The target was a DNA packaging protein.

Target sequence: MTDNDFITRLLAELNLDDVDETRATINSLMKQARAVLVSAINSNVDLKVYMNDDLFLGALDALTTQLFYDRTLENNFSLGVQMMLVQLQAKYLNKGGDSQW

Starting nanobody, numbered sequentially: DVQLVESGGGLVQAGGSLRLSCAASGFTYISNLNYWGRQAPGKGREWVSGITNRGGVTAYASSVKGRFTISRDNAKNTLYLQMNNLKPEDTALYYCAKMVFYLDDDGELKLKRYWGQGTQVTVSS

Structure prediction before any mutation:
Amino acid sequence: MTDNDFITRLLAELNLDDVDETRATINSLMKQARAVLVSAINSNVDLKVYMNDDLFLGALDALTTQLFYDRTLENNFSLGVQMMLVQLQAKYLNKGGDSQW
Amino acid sequence: DVQLVESGGGLVQAGGSLRLSCAASGFTYISNLNYWGRQAPGKGREWVSGITNRGGVTAYASSVKGRFTISRDNAKNTLYLQMNNLKPEDTALYYCAKMVFYLDDDGELKLKRYWGQGTQVTVSS
């Protein structure tokens, strides 16, 4: 899935207008969420692998959504994000070389 | 002051069992993710097992699945690893870790990792 396809889908899921300002905001939050998730899972795995993994896309969707609506993120990911992240770690953490976790 | 302290390591014969503990202090009650990792001499770090904050979901590396059990006691702020049917290849320094996710002063999402000094597990043949 491309970044543009992900953002377009997320805007539709959230019932948000697809305008430049909102798209830029979602893109910025998605990139922050993706960087943190990749770091928490395995930075040595190619980003294309993650962007074709439905479990990763689900975590990215949920975390980006949380950041959009919860600007004070008081040290808690949603339970759903936590559950998906633990499973993604089991899938990827020991693959493809050194893990920096 | 944030601190993670592992205990319960030692020397055990193959086929034996050990239970590791990780006492956490200086943390808020809630952290996002909890893990055990290990590092054998001359090798990279290996993730062993993880558990969600509420303890409802666990995951294991394939090398330990069915032999190790992760658990936590939130009232004691303690993470456990029950290790059964130990093998010489399980010999490693075992450490617990926590990941905390937060927004920095600029409002950007960041990850902070905490880990302990580890407890040595040595499995003799």

All structures and binding effects described here were predicted by computer, not measured in a laboratory.

The first design put aspartate in place of the binder's Tyr35, a CDR1 residue lying against target Trp101. The modelled interface was less stable than that of the parent, the best design so far. Aspartate still reached Trp101, but a small charged group was probably a poor partner for an indole ring. Tyrosine stayed.

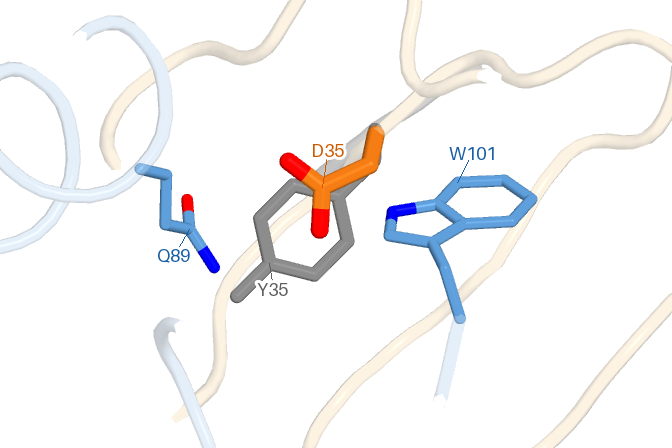
Aspartate in place of Tyr35 near target Gln89 and Trp101, with the old side chain gray, the new one orange and target residues blue. These views use one predicted model apiece and draw its polar contacts as dashes; the description keeps to bonds found in a majority of the models.

Next came threonine in place of Val57, which touched target Met83 from CDR2. In the prediction, this mutant looked like a wash and was not kept. Threonine met target Met83 and Val86, and its similar size and branching likely let it stand in for valine.

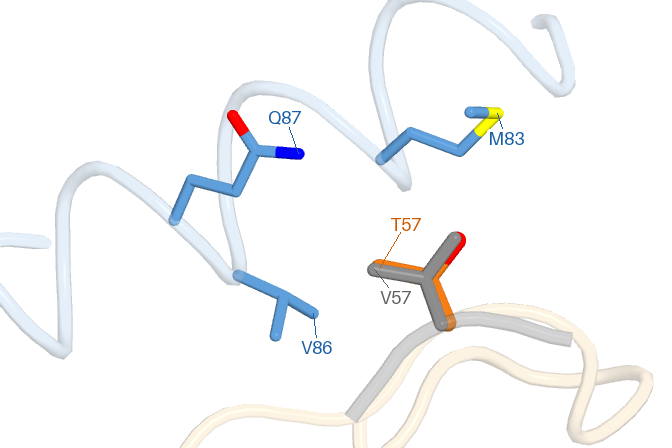
Threonine in place of Val57, with target Met83, Val86 and Gln87.

The third design had phenylalanine in place of Leu33 (CDR1) and glutamine in place of Arg113 (CDR3). Leucine had touched target Leu85, while arginine had hydrogen-bonded to target Ser39 and Gln100 and rested on Trp101. As a result of the pair, predicted affinity decreased, and both were dropped. Phenylalanine met target Val86, glutamine made no lasting contact, and binder Phe101 left target Ala40. The lost hydrogen bonds were a plausible cause, though neither mutation was tested alone.

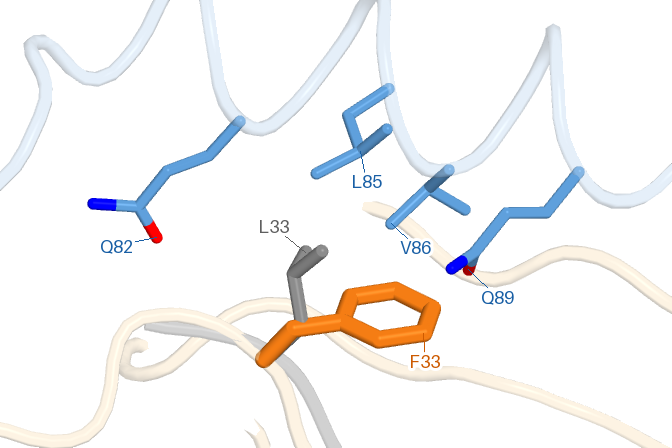
Phenylalanine in place of Leu33, with target Gln82, Leu85, Val86 and Gln89.

Arginine then went in place of Leu103, a CDR3 residue against target loop residues Thr72 and Leu73. With it included, the binder was expected to track the parent closely, and leucine remained. Arginine hydrogen-bonded to the backbone of target Arg71, but binder Phe101 and Arg113 lost touch with target Leu85 and Trp101, respectively, perhaps cancelling the gain.

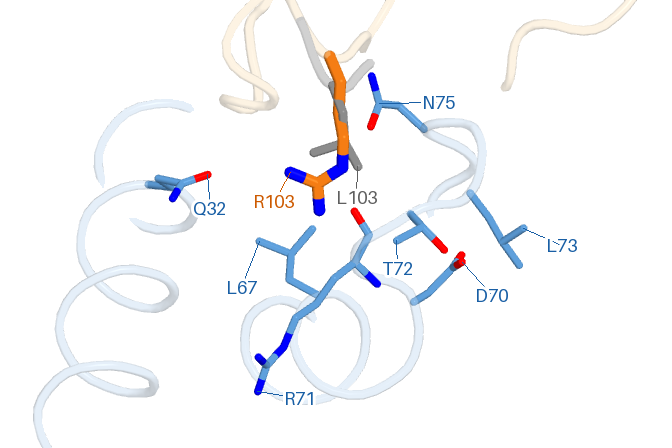
Arginine in place of Leu103, with target Arg71, Thr72 and Leu73.

Another design put phenylalanine in place of Val57, beside target Met83. The computed complex was tighter, and this design became the parent. The ring spanned target Met83, Val86 and Gln87, probably covering more of that helix than valine or threonine could.

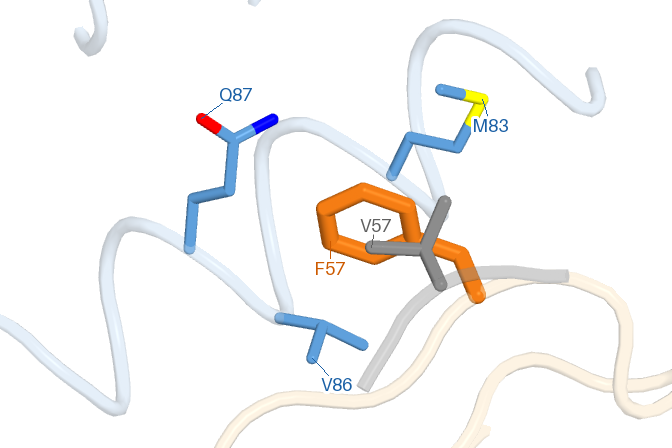
Phenylalanine in place of Val57, with target Met83, Val86 and Gln87.

In CDR3, asparagine in place of Glu108 came with valine in place of Leu109. Glutamate had touched target Gln32, while leucine had bonded to it through the backbone and lain against target Val36 and Phe77. The interface was predicted to be less stable, and the parent stood. Asparagine added a hydrogen bond to Gln32. Valine kept the backbone bond and Val36 but traded Phe77 for target Leu67 and Leu73. Losing that aromatic contact may have hurt, although the two mutations could not be separated.

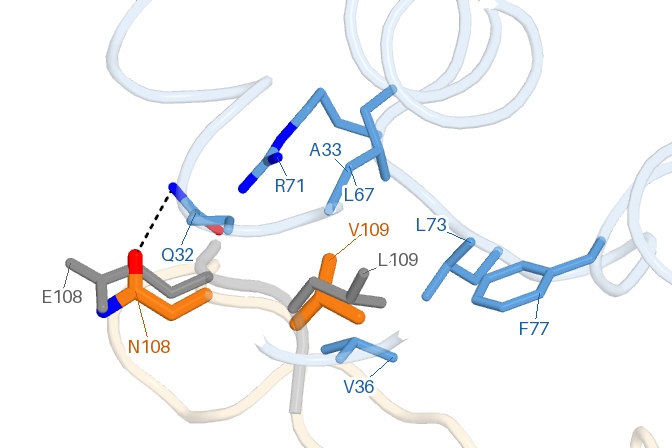
Asparagine in place of Glu108 and valine in place of Leu109, with target Gln32, Val36 and Phe77.

The next design combined serine in place of Thr52, proline in place of Phe57, arginine in place of Leu103 and glutamine in place of Arg113. On the target, Thr52 had touched Gln82 and Met83, Phe57 the same helix, Leu103 the loop at Leu73, and Arg113 had bonded to Ser39. The modelled mutant looked like a step backward and was discarded. Serine kept only Gln82, proline met target Leu79 and Met83, arginine bonded to target Gln32 and Arg71, and glutamine lay on target Trp101. Giving up the aromatic ring and the Ser39 bonds may have outweighed these contacts.

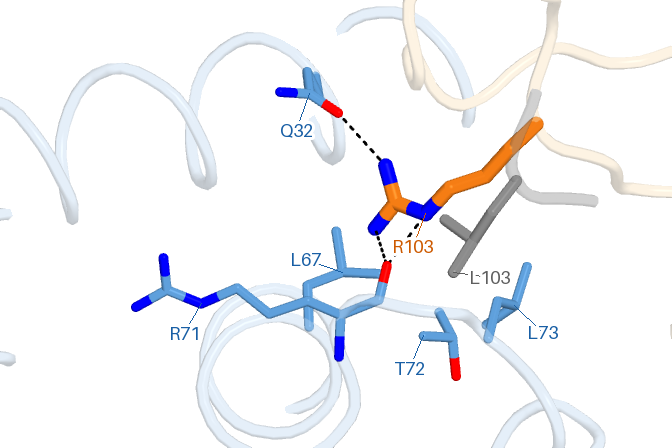
Arginine in place of Leu103, with target Gln32, Arg71 and Leu73.

Valine was tried in place of Leu111, which met target Ser39 and Ala40 from CDR3. Predicted affinity held, and the parent was unchanged. Valine shifted to target Val36, while binder Ala59 left target Val86 and binder Arg113 lost its bond to the Ser39 side chain, apparently an even trade.

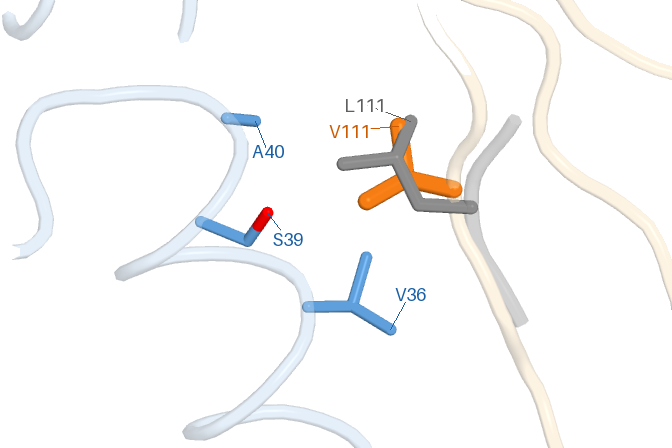
Valine in place of Leu111, with target Val36, Ser39 and Ala40.

Tyrosine in place of Phe57 added a hydroxyl to the ring covering target Met83, Val86 and Gln87. This binder was expected to match the parent, so phenylalanine stayed. Tyrosine touched the same residues, suggesting that the ring mattered and the hydroxyl added little.

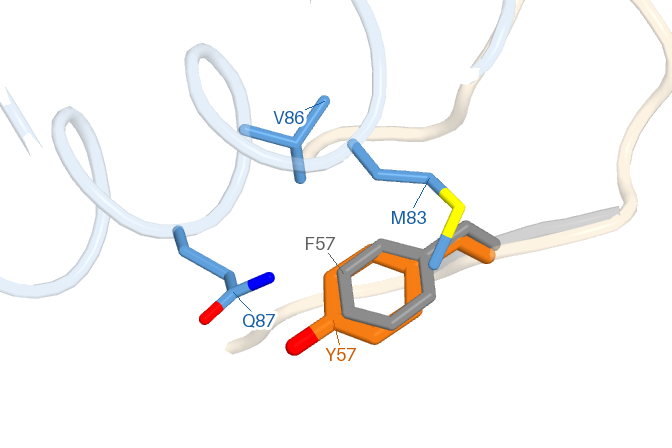
Tyrosine in place of Phe57, with target Met83, Val86 and Gln87.

Serine in place of Thr52 (CDR2) was then paired with leucine in place of Met99 (CDR3). Threonine had touched target Gln82 and Met83, and methionine target Ala40. The complex was predicted to be tighter, and both mutations were carried forward. Serine retained Gln82 and leucine Ala40. Binder Arg54 and Phe57 gained target Leu79, with Phe57 leaving Val86 and Gln87. CDR2 may have settled differently, but the contacts did not clearly explain the gain.

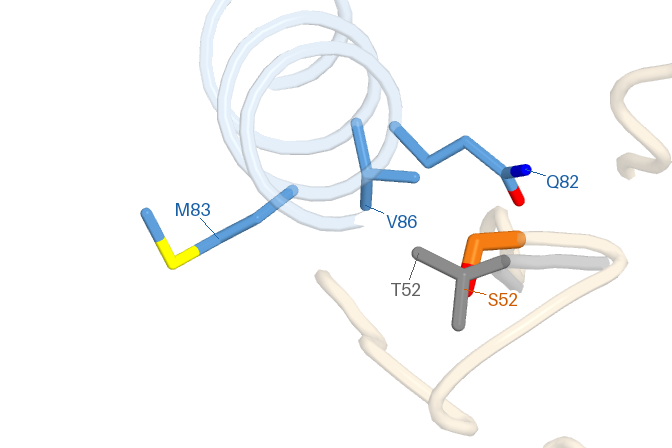
Serine in place of Thr52, with target Gln82, Met83 and Val86.

Threonine in place of Ser31 (CDR1) accompanied arginine in place of Leu103. The old residues had touched target Phe77 and Thr72, respectively. The computed result looked like a draw, and neither was adopted. Threonine hydrogen-bonded to target Asn76 and Phe77, and arginine to the backbone of target Arg71. Such bonds may only have repaid the cost of displacing water.

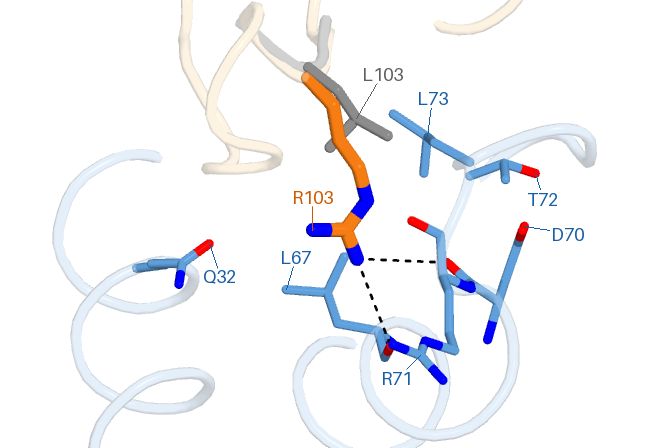
Arginine in place of Leu103, with target Arg71, Thr72 and Leu73.

Glutamine went in place of Arg54, a CDR2 residue that hydrogen-bonded to target Asn75, Phe77 and Gln82 and leaned on Leu79. Modelled affinity stayed level, and arginine was retained. Glutamine merely grazed target Asn76 and Gln82, so arginine's bonds probably contributed little overall.

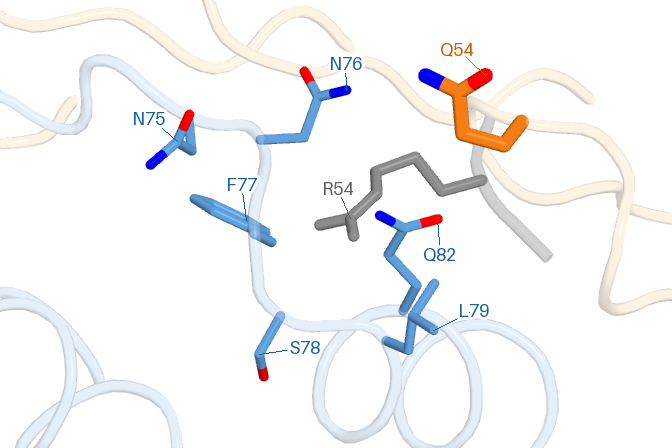
Glutamine in place of Arg54, with target Asn75, Phe77, Leu79 and Gln82.

The following design carried threonine in place of Ser31, aspartate in place of Asn32, phenylalanine in place of Leu33 and valine in place of Leu111. On the target, Ser31 had touched Phe77, Leu33 had met Leu85 and Gln89, and Leu111 had met Val36 and Ala40. Asn32 had no regular partner. With these included, the binder was predicted to outbind the parent, and it took over that role. Phenylalanine contacted target Phe77, Gln82, Leu85 and Val86, threonine and binder Asn53 bonded to target Asn76, valine kept Val36, and aspartate stayed free. Broader nonpolar packing with a neighboring polar anchor plausibly helped, but the credit belonged to the set.

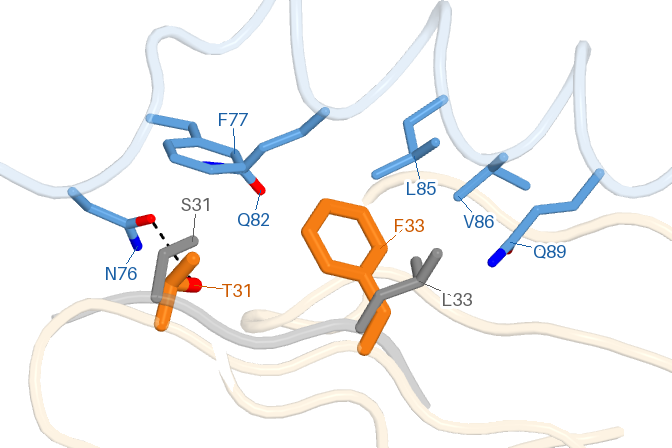
Phenylalanine in place of Leu33 and threonine in place of Ser31, with target Asn76, Phe77, Leu85 and Val86.

Then came leucine in place of Thr58, methionine in place of Ala59, tryptophan in place of Leu99 and methionine in place of Phe101. Thr58 and Ala59 had only brushed the target helix around Val86. Leu99 had touched target Ala40, and Phe101 had bridged target Val36, Ala40, Phe77 and Leu85. The predicted interface was far less stable, and the design was rejected. No reliable bound structure emerged, so crowding by tryptophan and loss of the bridging ring remained guesses.

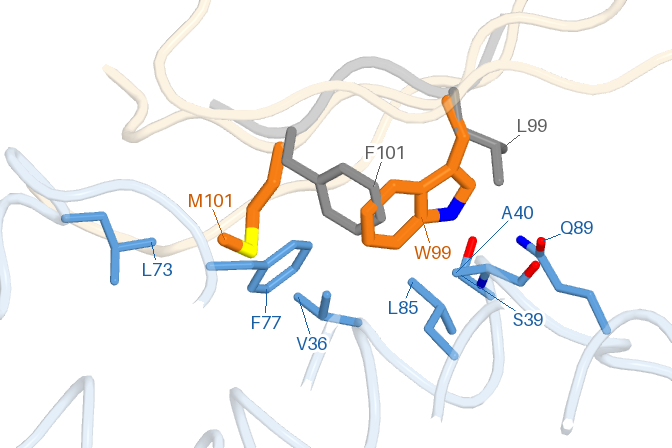
Tryptophan in place of Leu99 and methionine in place of Phe101, with target Val36, Ala40, Phe77 and Leu85.

Leucine in place of Val111 restored the original residue beside target Val36. The modelled mutant looked like a setback, so valine stayed. Leucine added target Ser39 and Ala40, but binder Ile30 lost target Leu73, and binder Thr31 lost target Asn76 and Phe77. Since the two residues had tied earlier, the longer one probably interfered only in this newer setting, perhaps by shifting the remodelled CDR1.

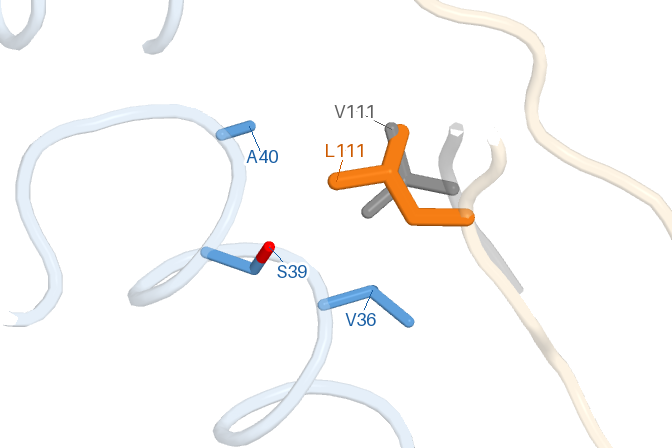
Leucine in place of Val111, with target Val36, Ser39 and Ala40.

A further design had serine in place of Thr31, glutamine in place of Lys110, proline in place of Val111 and alanine in place of Lys112. Threonine had engaged target Asn76 and Phe77, valine had rested on target Val36, Lys110 had skimmed it, and Lys112 had no stable partner. The computed complex was far looser, and the parent stood. Serine preserved threonine's contacts, glutamine and alanine made no lasting ones, proline scarcely reached target Val36 and Ser39, and binder Phe57 lost target Val86. Proline may have distorted the CDR3 backbone, though removing the lysines could also have mattered.

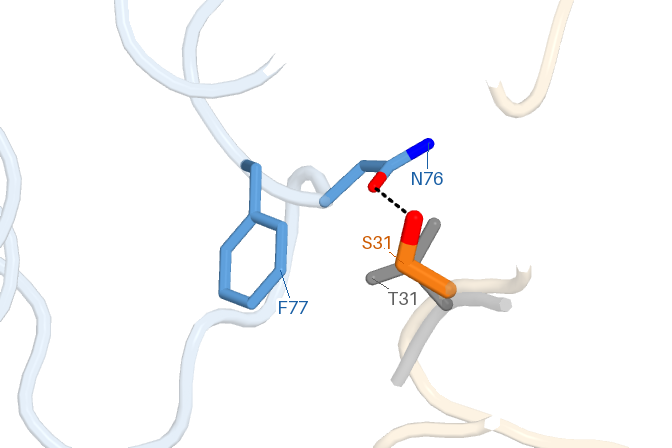
Serine in place of Thr31, with target Asn76 and Phe77.

The best design overall was the thirteenth, carrying Thr31, Asp32, Phe33, Ser52, Phe57, Leu99 and Val111. It was predicted to bind far better than the starting nanobody, with a confidently modelled interface.

Final sequence: DVQLVESGGGLVQAGGSLRLSCAASGFTYITDFNYWGRQAPGKGREWVSGISNRGGFTAYASSVKGRFTISRDNAKNTLYLQMNNLKPEDTALYYCAKLVFYLDDDGELKVKRYWGQGTQVTVSS

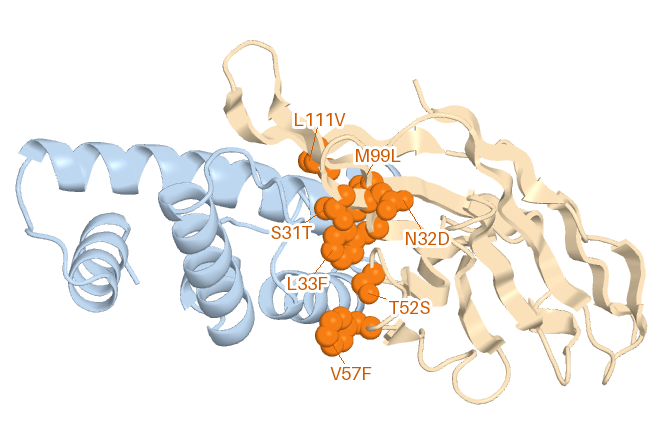
The final complex, with the target pale blue, the binder pale orange and side chains that differ from the start as orange spheres.

The predictions favored nonpolar coverage of the target's helices and nearby Phe77. The clearest single gain was an aromatic ring at binder position 57, against target Met83, where phenylalanine and tyrosine served equally. In the best design, binder Phe33, Phe101 and Leu109 surrounded target Phe77, binder Leu99 met target Ala40, and compact valine at binder position 111 suited target Val36. Binder Tyr35 and Trp47 offered rings to target Trp101, while binder Thr31 and Arg113 hydrogen-bonded to target Asn76 and Ser39, respectively.

The predictions disfavored aspartate at binder position 35, along with combinations that removed Arg113, shortened Leu109, put proline at 57 or 111, or paired a bulky residue at 99 with loss of Phe101. Extra hydrogen bonds alone brought no dependable gain in predicted binding.